# Fitting a minibinder to a face of leucines and arginines

How can a small protein cover exposed hydrocarbon while also satisfying the charges beside it? That is the problem posed by this site on a Pseudomonas RHS repeat domain-containing protein, where leucines on strands and loops lie next to arginines and a lysine. The binder is a 64-residue protein with three helices.

Target sequence: LQDRLITEHQGWGTTRYEYDALGQLSQCRLPDGSKLDYHHQRGGQLSSIDLNGSRLTTHQFSAGREQQRQQGLLLSQYQYDEQGRLQAHSVSQQDRHLFHRHYAYDATGNLAGVNDSRKGNRSYHYDPLDRLINVRGTTPESFAH

Starting binder: DRIRRAQAIYTEAEARAARGDLARARELALELEALIRRGPSSEEERERLLDVYVDLVEETEFWQ

Predicted starting complex, target first:
Amino acid sequence: LQDRLITEHQGWGTTRYEYDALGQLSQCRLPDGSKLDYHHQRGGQLSSIDLNGSRLTTHQFSAGREQQRQQGLLLSQYQYDEQGRLQAHSVSQQDRHLFHRHYAYDATGNLAGVNDSRKGNRSYHYDPLDRLINVRGTTPESFAH
Amino acid sequence: DRIRRAQAIYTEAEARAARGDLARARELALELEALIRRGPSSEEERERLLDVYVDLVEETEFWQ
Repeated sequence: LQDRLITEHQGWGTTRYEYDALGQLSQCRLPDGSKLDYHHQRGGQLSSIDLNGSRLTTHQFSAGREQQRQQGLLLSQYQYDEQGRLQAHSVSQQDRHLFHRHYAYDATGNLAGVNDSRKGNRSYHYDPLDRLINVRGTTPESFAH
Repeated sequence: DRIRRAQAIYTEAEARAARGDLARARELALELEALIRRGPSSEEERERLLDVYVDLVEETEFWQ
């Protein structure tokens, strides 16, 4: 309670903040009277958020990286490469695969491609100074510096 | 029909979320979930409803 933000005026209303015994934000009351509840797992990582008693999201972390996220009906699962960069994102509903994205990087570390089973594939091309110069895929767009 | 209703829900929910009206945007998202849970009349309808739902989740920022 001491020295923690507990209210904030935003011009058109007041937002109120509450904290658990460990000092973690546990609830926010929005100006319209709505309530966000934040739940944490052991170790302090966010596990879920509810709005007015209804689950908005759930989150699962491992080694500091989000491995899974539930957003309503959709489950996202994330995979990372050896360097910790996002490599794959798959989305399912009730254990049925809906779509996936794969992310590829060039030798200098730039995002070089996204293969998306729902929206189509894109490739990103860079000049020797690592500036984006072209995007190719199912959306025929080009970019120049 | 259900697809037109789903599209209308998406449009309103996106507008509400953009203005910070999260409570209303969430109610609309739950309404779309209910349309999907009641069971579509065909696999095509199911795919179209889920496609609208994916757009809702991905195009609005309130599921951060």

All structures here are models, and every effect on binding is predicted from them, not measured. Each variant is compared with the template, the best design so far, which is initially the starting binder.

## Helix 2 and the charged middle of helix 3

The swap E33I replaces a helix 2 glutamate that rests against target L73. Set against the template, the variant's predicted binding is far inferior. No reliable bound arrangement emerges, so contacts cannot explain why a hydrophobic side chain fares badly beside a leucine.

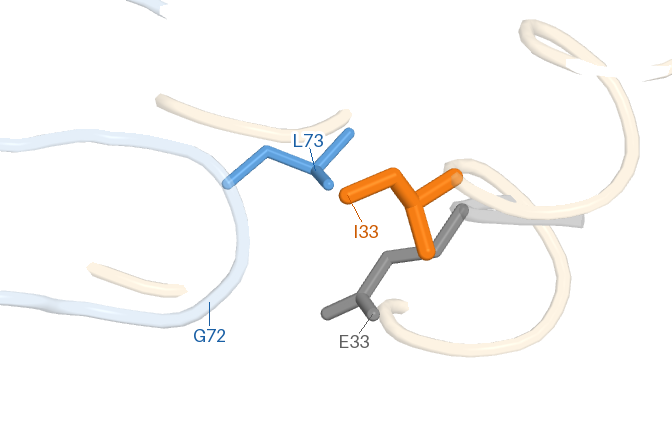
E33I overlaid on the earlier pose near target G72 and L73, with the old side chain gray, the new one orange and target residues blue. Throughout, dashed lines are the polar contacts of just the one model drawn; the text follows the consensus of the predictions, so the two can differ.

D51S/W63L changes an aspartate that forms a salt bridge and a backbone hydrogen bond with target R118, and a tryptophan that lies against target Q71 and bonds to it through the backbone. Following these swaps, the complex is predicted to be much less stable. The binder cannot be placed with confidence; the lost charge, the lost ring or both could be responsible.

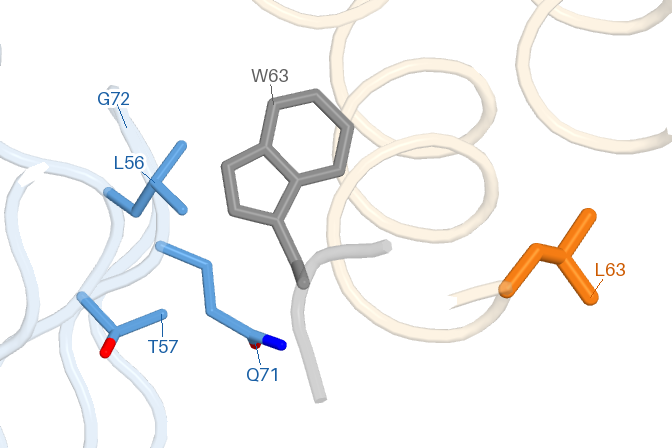
W63L overlaid on the earlier pose, near target L56, T57, Q71 and G72.

R26Q alters a helix 2 arginine that lies across target L51 and L56 and hydrogen-bonds to the backbone of target R55. The binder is now expected to bind far less readily. Glutamine keeps no steady contact and the binder shifts, suggesting that the arginine helps set this docking position.

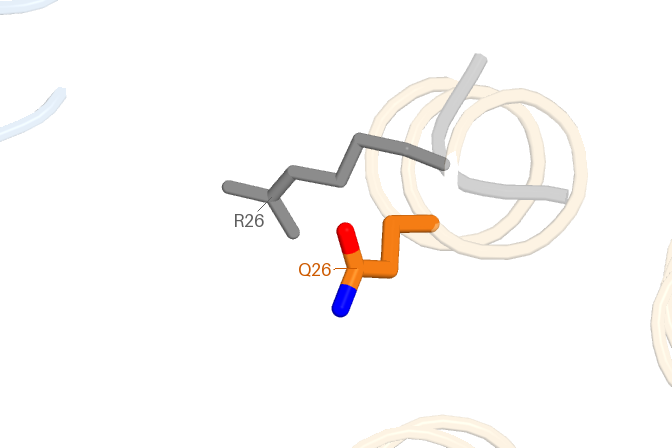
R26Q, with the old binder overlaid on the new pose.

In L30H/D55W, binder L30 starts without a steady target contact, while D55 pairs with target R118 and K119. Predicted affinity decreases sharply relative to the template. The placement is uncertain. Tryptophan cannot replace those salt bridges, but the histidine may also disturb helix 2.

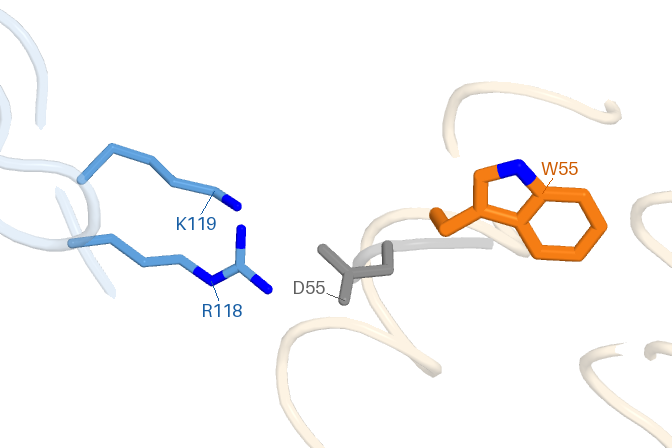
D55W overlaid on the earlier pose, beside target R118 and K119.

L50R/D51L changes neighbors on helix 3 that touch target Q93 and R118, respectively. The prediction is severely impaired binding, with no dependable pose. Adding a positive charge and removing a negative one near target arginines plausibly creates repulsion.

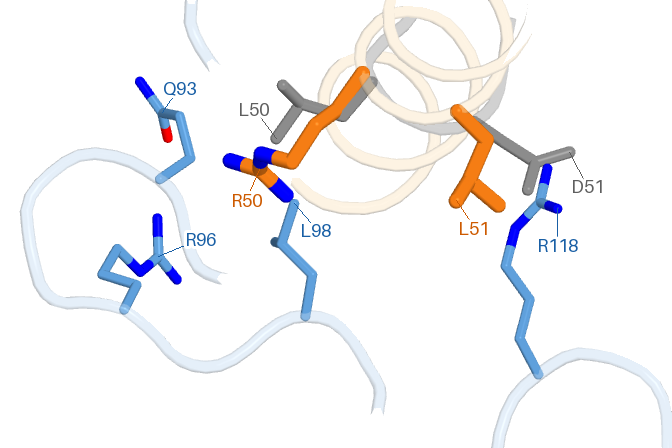
L50R/D51L overlaid on the earlier pose, with target Q93, R96, L98 and R118.

## Around target Q93 and the L73–L74 patch

E33Y/R46Q replaces the glutamate on target L73 and a helix 3 arginine pressed against the like-charged target R96. This binder is modelled to engage the target much less tightly than the template does. Its position is unresolved, and any relief of repulsion at position 46 appears insufficient to offset the costs of the pair.

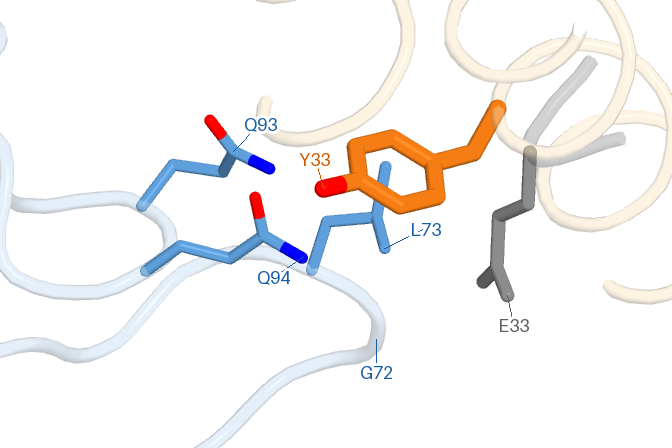
E33Y overlaid on the earlier pose, near target G72, L73, Q93 and Q94.

L50M exchanges the leucine lying against target Q93 for methionine. Compared with the template, its predicted binding is superior. M50 still touches Q93, so the contacts offer no clear explanation, though a flexible, unbranched chain may fit more closely without adding charge. L50M is carried forward into the template.

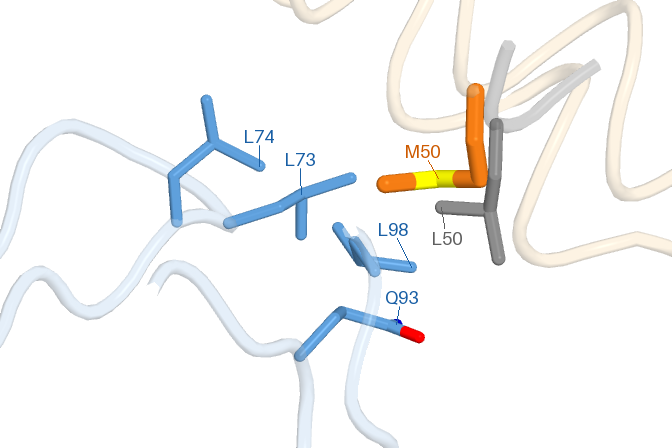
L50M among target L73, L74, Q93 and L98.

R26A/R46Y removes two binder arginines, the first spanning target L51 and L56 and the second adjoining target R96. The computed complex is about equally stable, and the template is retained.

Binder A26 only grazes target L36, L51 and L56, while Y46 lies against target Q93 and R96 and hydrogen-bonds to Q93. Helix 2 also changes partners: binder A23 replaces L22 on target L30, binder L30 reaches target L56, and binder E27 approaches the like-charged target D32. The new packing and hydrogen bond may compensate for the loss of R26.

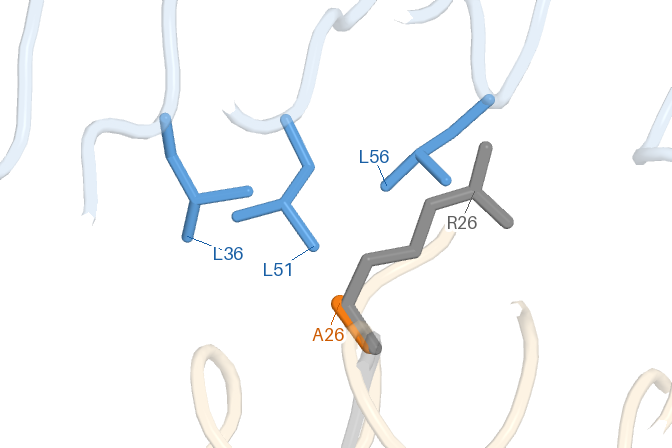
R26A near target L36, L51 and L56, with the old binder overlaid on the new pose.

E33K/V57A reverses the charge beside target L73 and trims a helix 3 valine seated on target Q71 and L74. The binder is predicted to bind far less readily, and no convincing complex forms in the model. Lysine may suit this basic face poorly, and alanine may leave a gap.

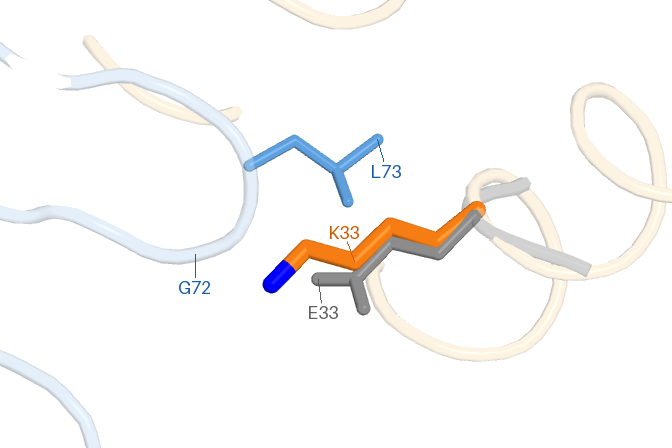
E33K overlaid on the earlier pose, beside target G72 and L73.

V57F puts an aromatic ring in that same seat on target Q71 and L74. With the template as reference, computed affinity drops steeply. F57 keeps both partners, but binder W63 loses its packing against target Q71 and G72. New contacts from binder R19 to target W12 and binder R37 to target L73 do not rescue the variant. The ring probably crowds the tryptophan aside.

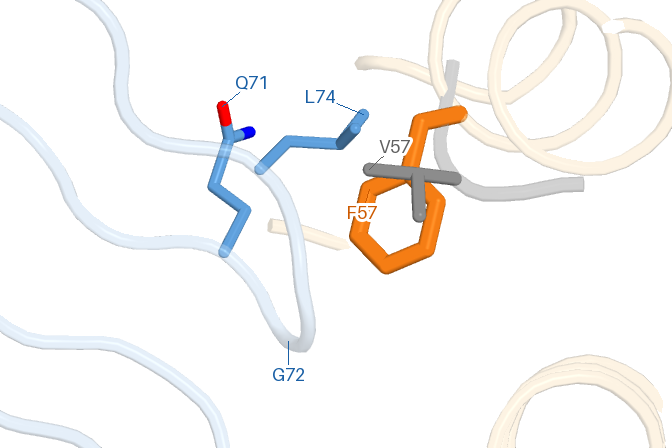
V57F beside target Q71, G72 and L74.

## Helix 3 along target R96 and R118

R46Y/E47R changes the arginine next to target R96 and a neighboring glutamate with no steady target contact. The model indicates improved binding, and both swaps join L50M in the template.

Y46 hydrogen-bonds to target Q93 and rests on target R96 and L98. Binder R47 merely brushes target H97, and binder E58 gains a salt bridge to target R118. Trading a repelling charge for a ring that can also hydrogen-bond is a plausible benefit, but neither swap is tested alone, so the credit belongs to the pair.

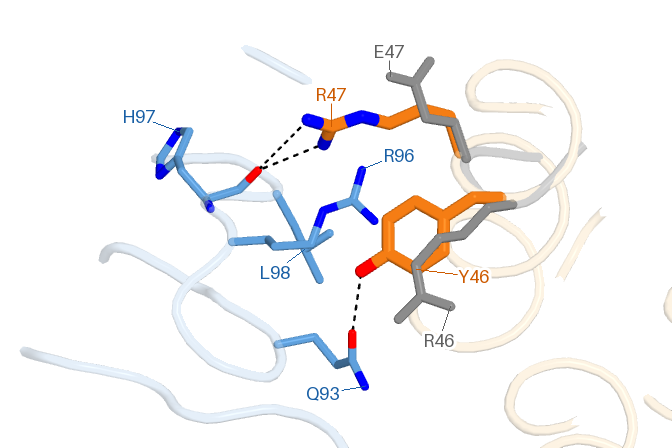
R46Y/E47R with target Q93, R96, H97 and L98.

D51Q puts a neutral amide in place of the aspartate paired with target R118. The resulting binder is expected to engage the target far less tightly than the template does, and it has no trustworthy pose. This swap isolates position 51 and suggests that polarity alone cannot substitute for a short, negatively charged side chain.

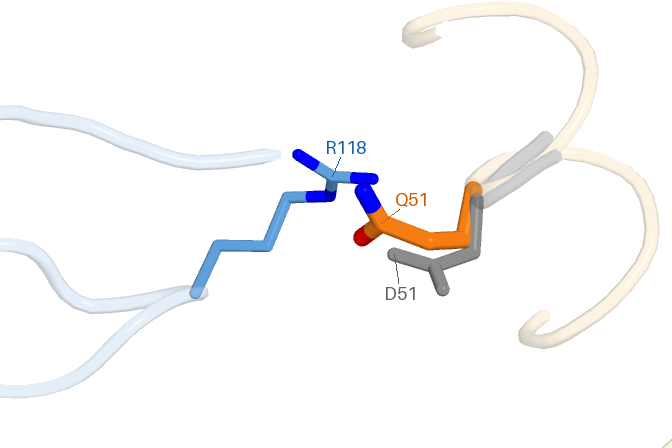
D51Q overlaid on the earlier pose, next to target R118.

## The rim and its neighboring contacts

D21E/V57K lengthens a loop acid near target D32 and places lysine at the valine's seat on target Q71 and L74. Against the template, predicted binding is greatly inferior. No clear docking emerges. Burying a charge against leucine is a likely cost, although the longer acid could contribute.

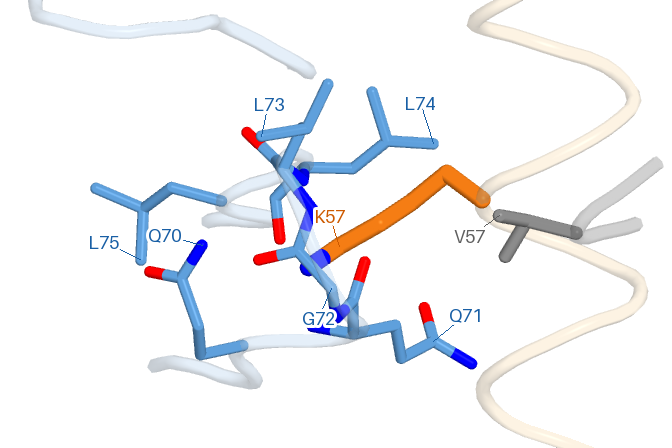
V57K overlaid on the earlier pose, along target Q70 to L75.

Q7R/Q64I changes a helix 1 glutamine without a steady partner and the terminal glutamine, which skims target Q71. Afterward, the modelled complex is about as stable as before, so the template stands. R7 finds no lasting contact and I64 only grazes target R69, consistent with peripheral roles. Binder E58 loses its bridge to target R118 at no apparent cost.

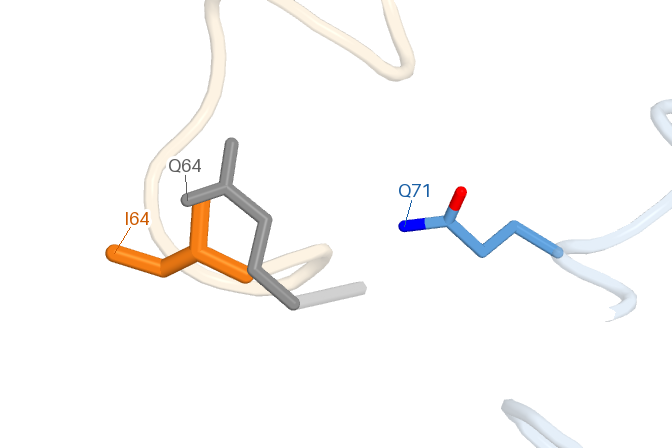
Q64I near target Q71.

R19T/E33D replaces a helix 1 arginine that lightly touches target W12 and shortens the acid on target L73. The binder is now predicted to bind much less readily. D33 still meets L73, but T19 has no steady partner and the binder shifts. Binder L22 leaves target L30, binder R26 loses its bond to target R55, and binder M50 loses a contact it makes with target L98 in the template. Charge alone may be insufficient at position 33, though R19T could share the blame.

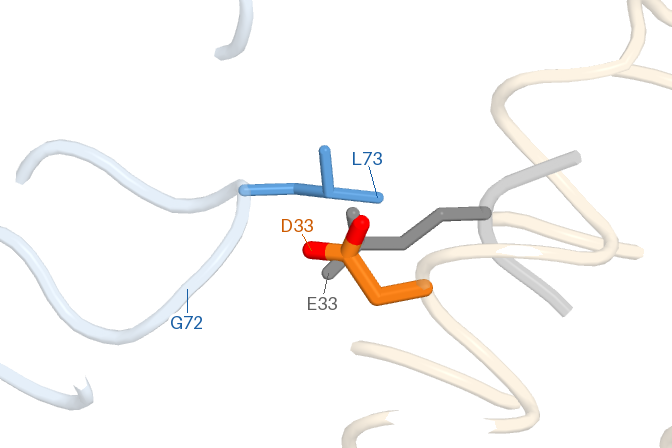
E33D beside target G72 and L73.

E58D shortens the helix 3 glutamate that bridges target R101 and R118. Predicted affinity falls far below the template's. D58 keeps only the R101 bridge, binder M50 leaves target L98, and binder W63 loses its backbone hydrogen bond to target Q71. Since Q7R/Q64I tolerates losing the R118 bridge, the likelier cause is that a shorter reach to R101 disturbs the seating of helix 3.

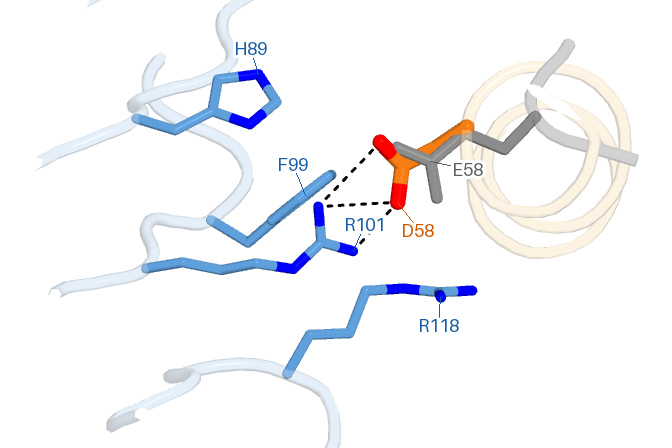
E58D with target H89, F99, R101 and R118.

## The whole interface

The best design is L50M/R46Y/E47R. It has a confidently modelled interface and is predicted to bind better than the starting binder.

Final binder: DRIRRAQAIYTEAEARAARGDLARARELALELEALIRRGPSSEEEYRRLMDVYVDLVEETEFWQ

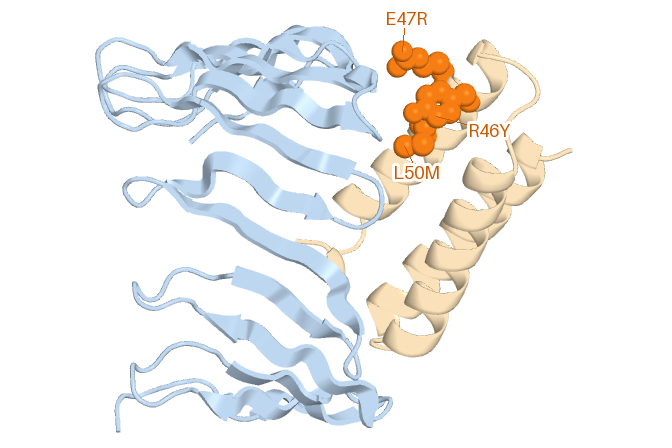
The final complex, with the target pale blue, the binder pale orange and side chains that differ from the start as orange spheres.

The predictions favor a helix 3 that presents acids to target R101, R118 and K119. Single swaps support aspartate at binder position 51 and the full length of glutamate at 58, while the case for D55 rests on its contacts and a paired swap. Near target Q93, R96 and L98, they favor methionine at 50, and tyrosine at 46 together with arginine at 47.

Binder I36, Y53, V54 and V57 cover target L73 and L74, flanked by binder F62 on target L56 and binder W63 on target Q71. Of these, only 57 is varied alone, and it appears to need a compact hydrophobic side chain. On helix 2, the models favor keeping glutamate at 33, and arginine at 26 unless other contacts compensate.

They argue against neutralizing or shortening the interface acids, adding bulk or charge at 57, and assuming that a polar residue beside a target leucine should become hydrophobic.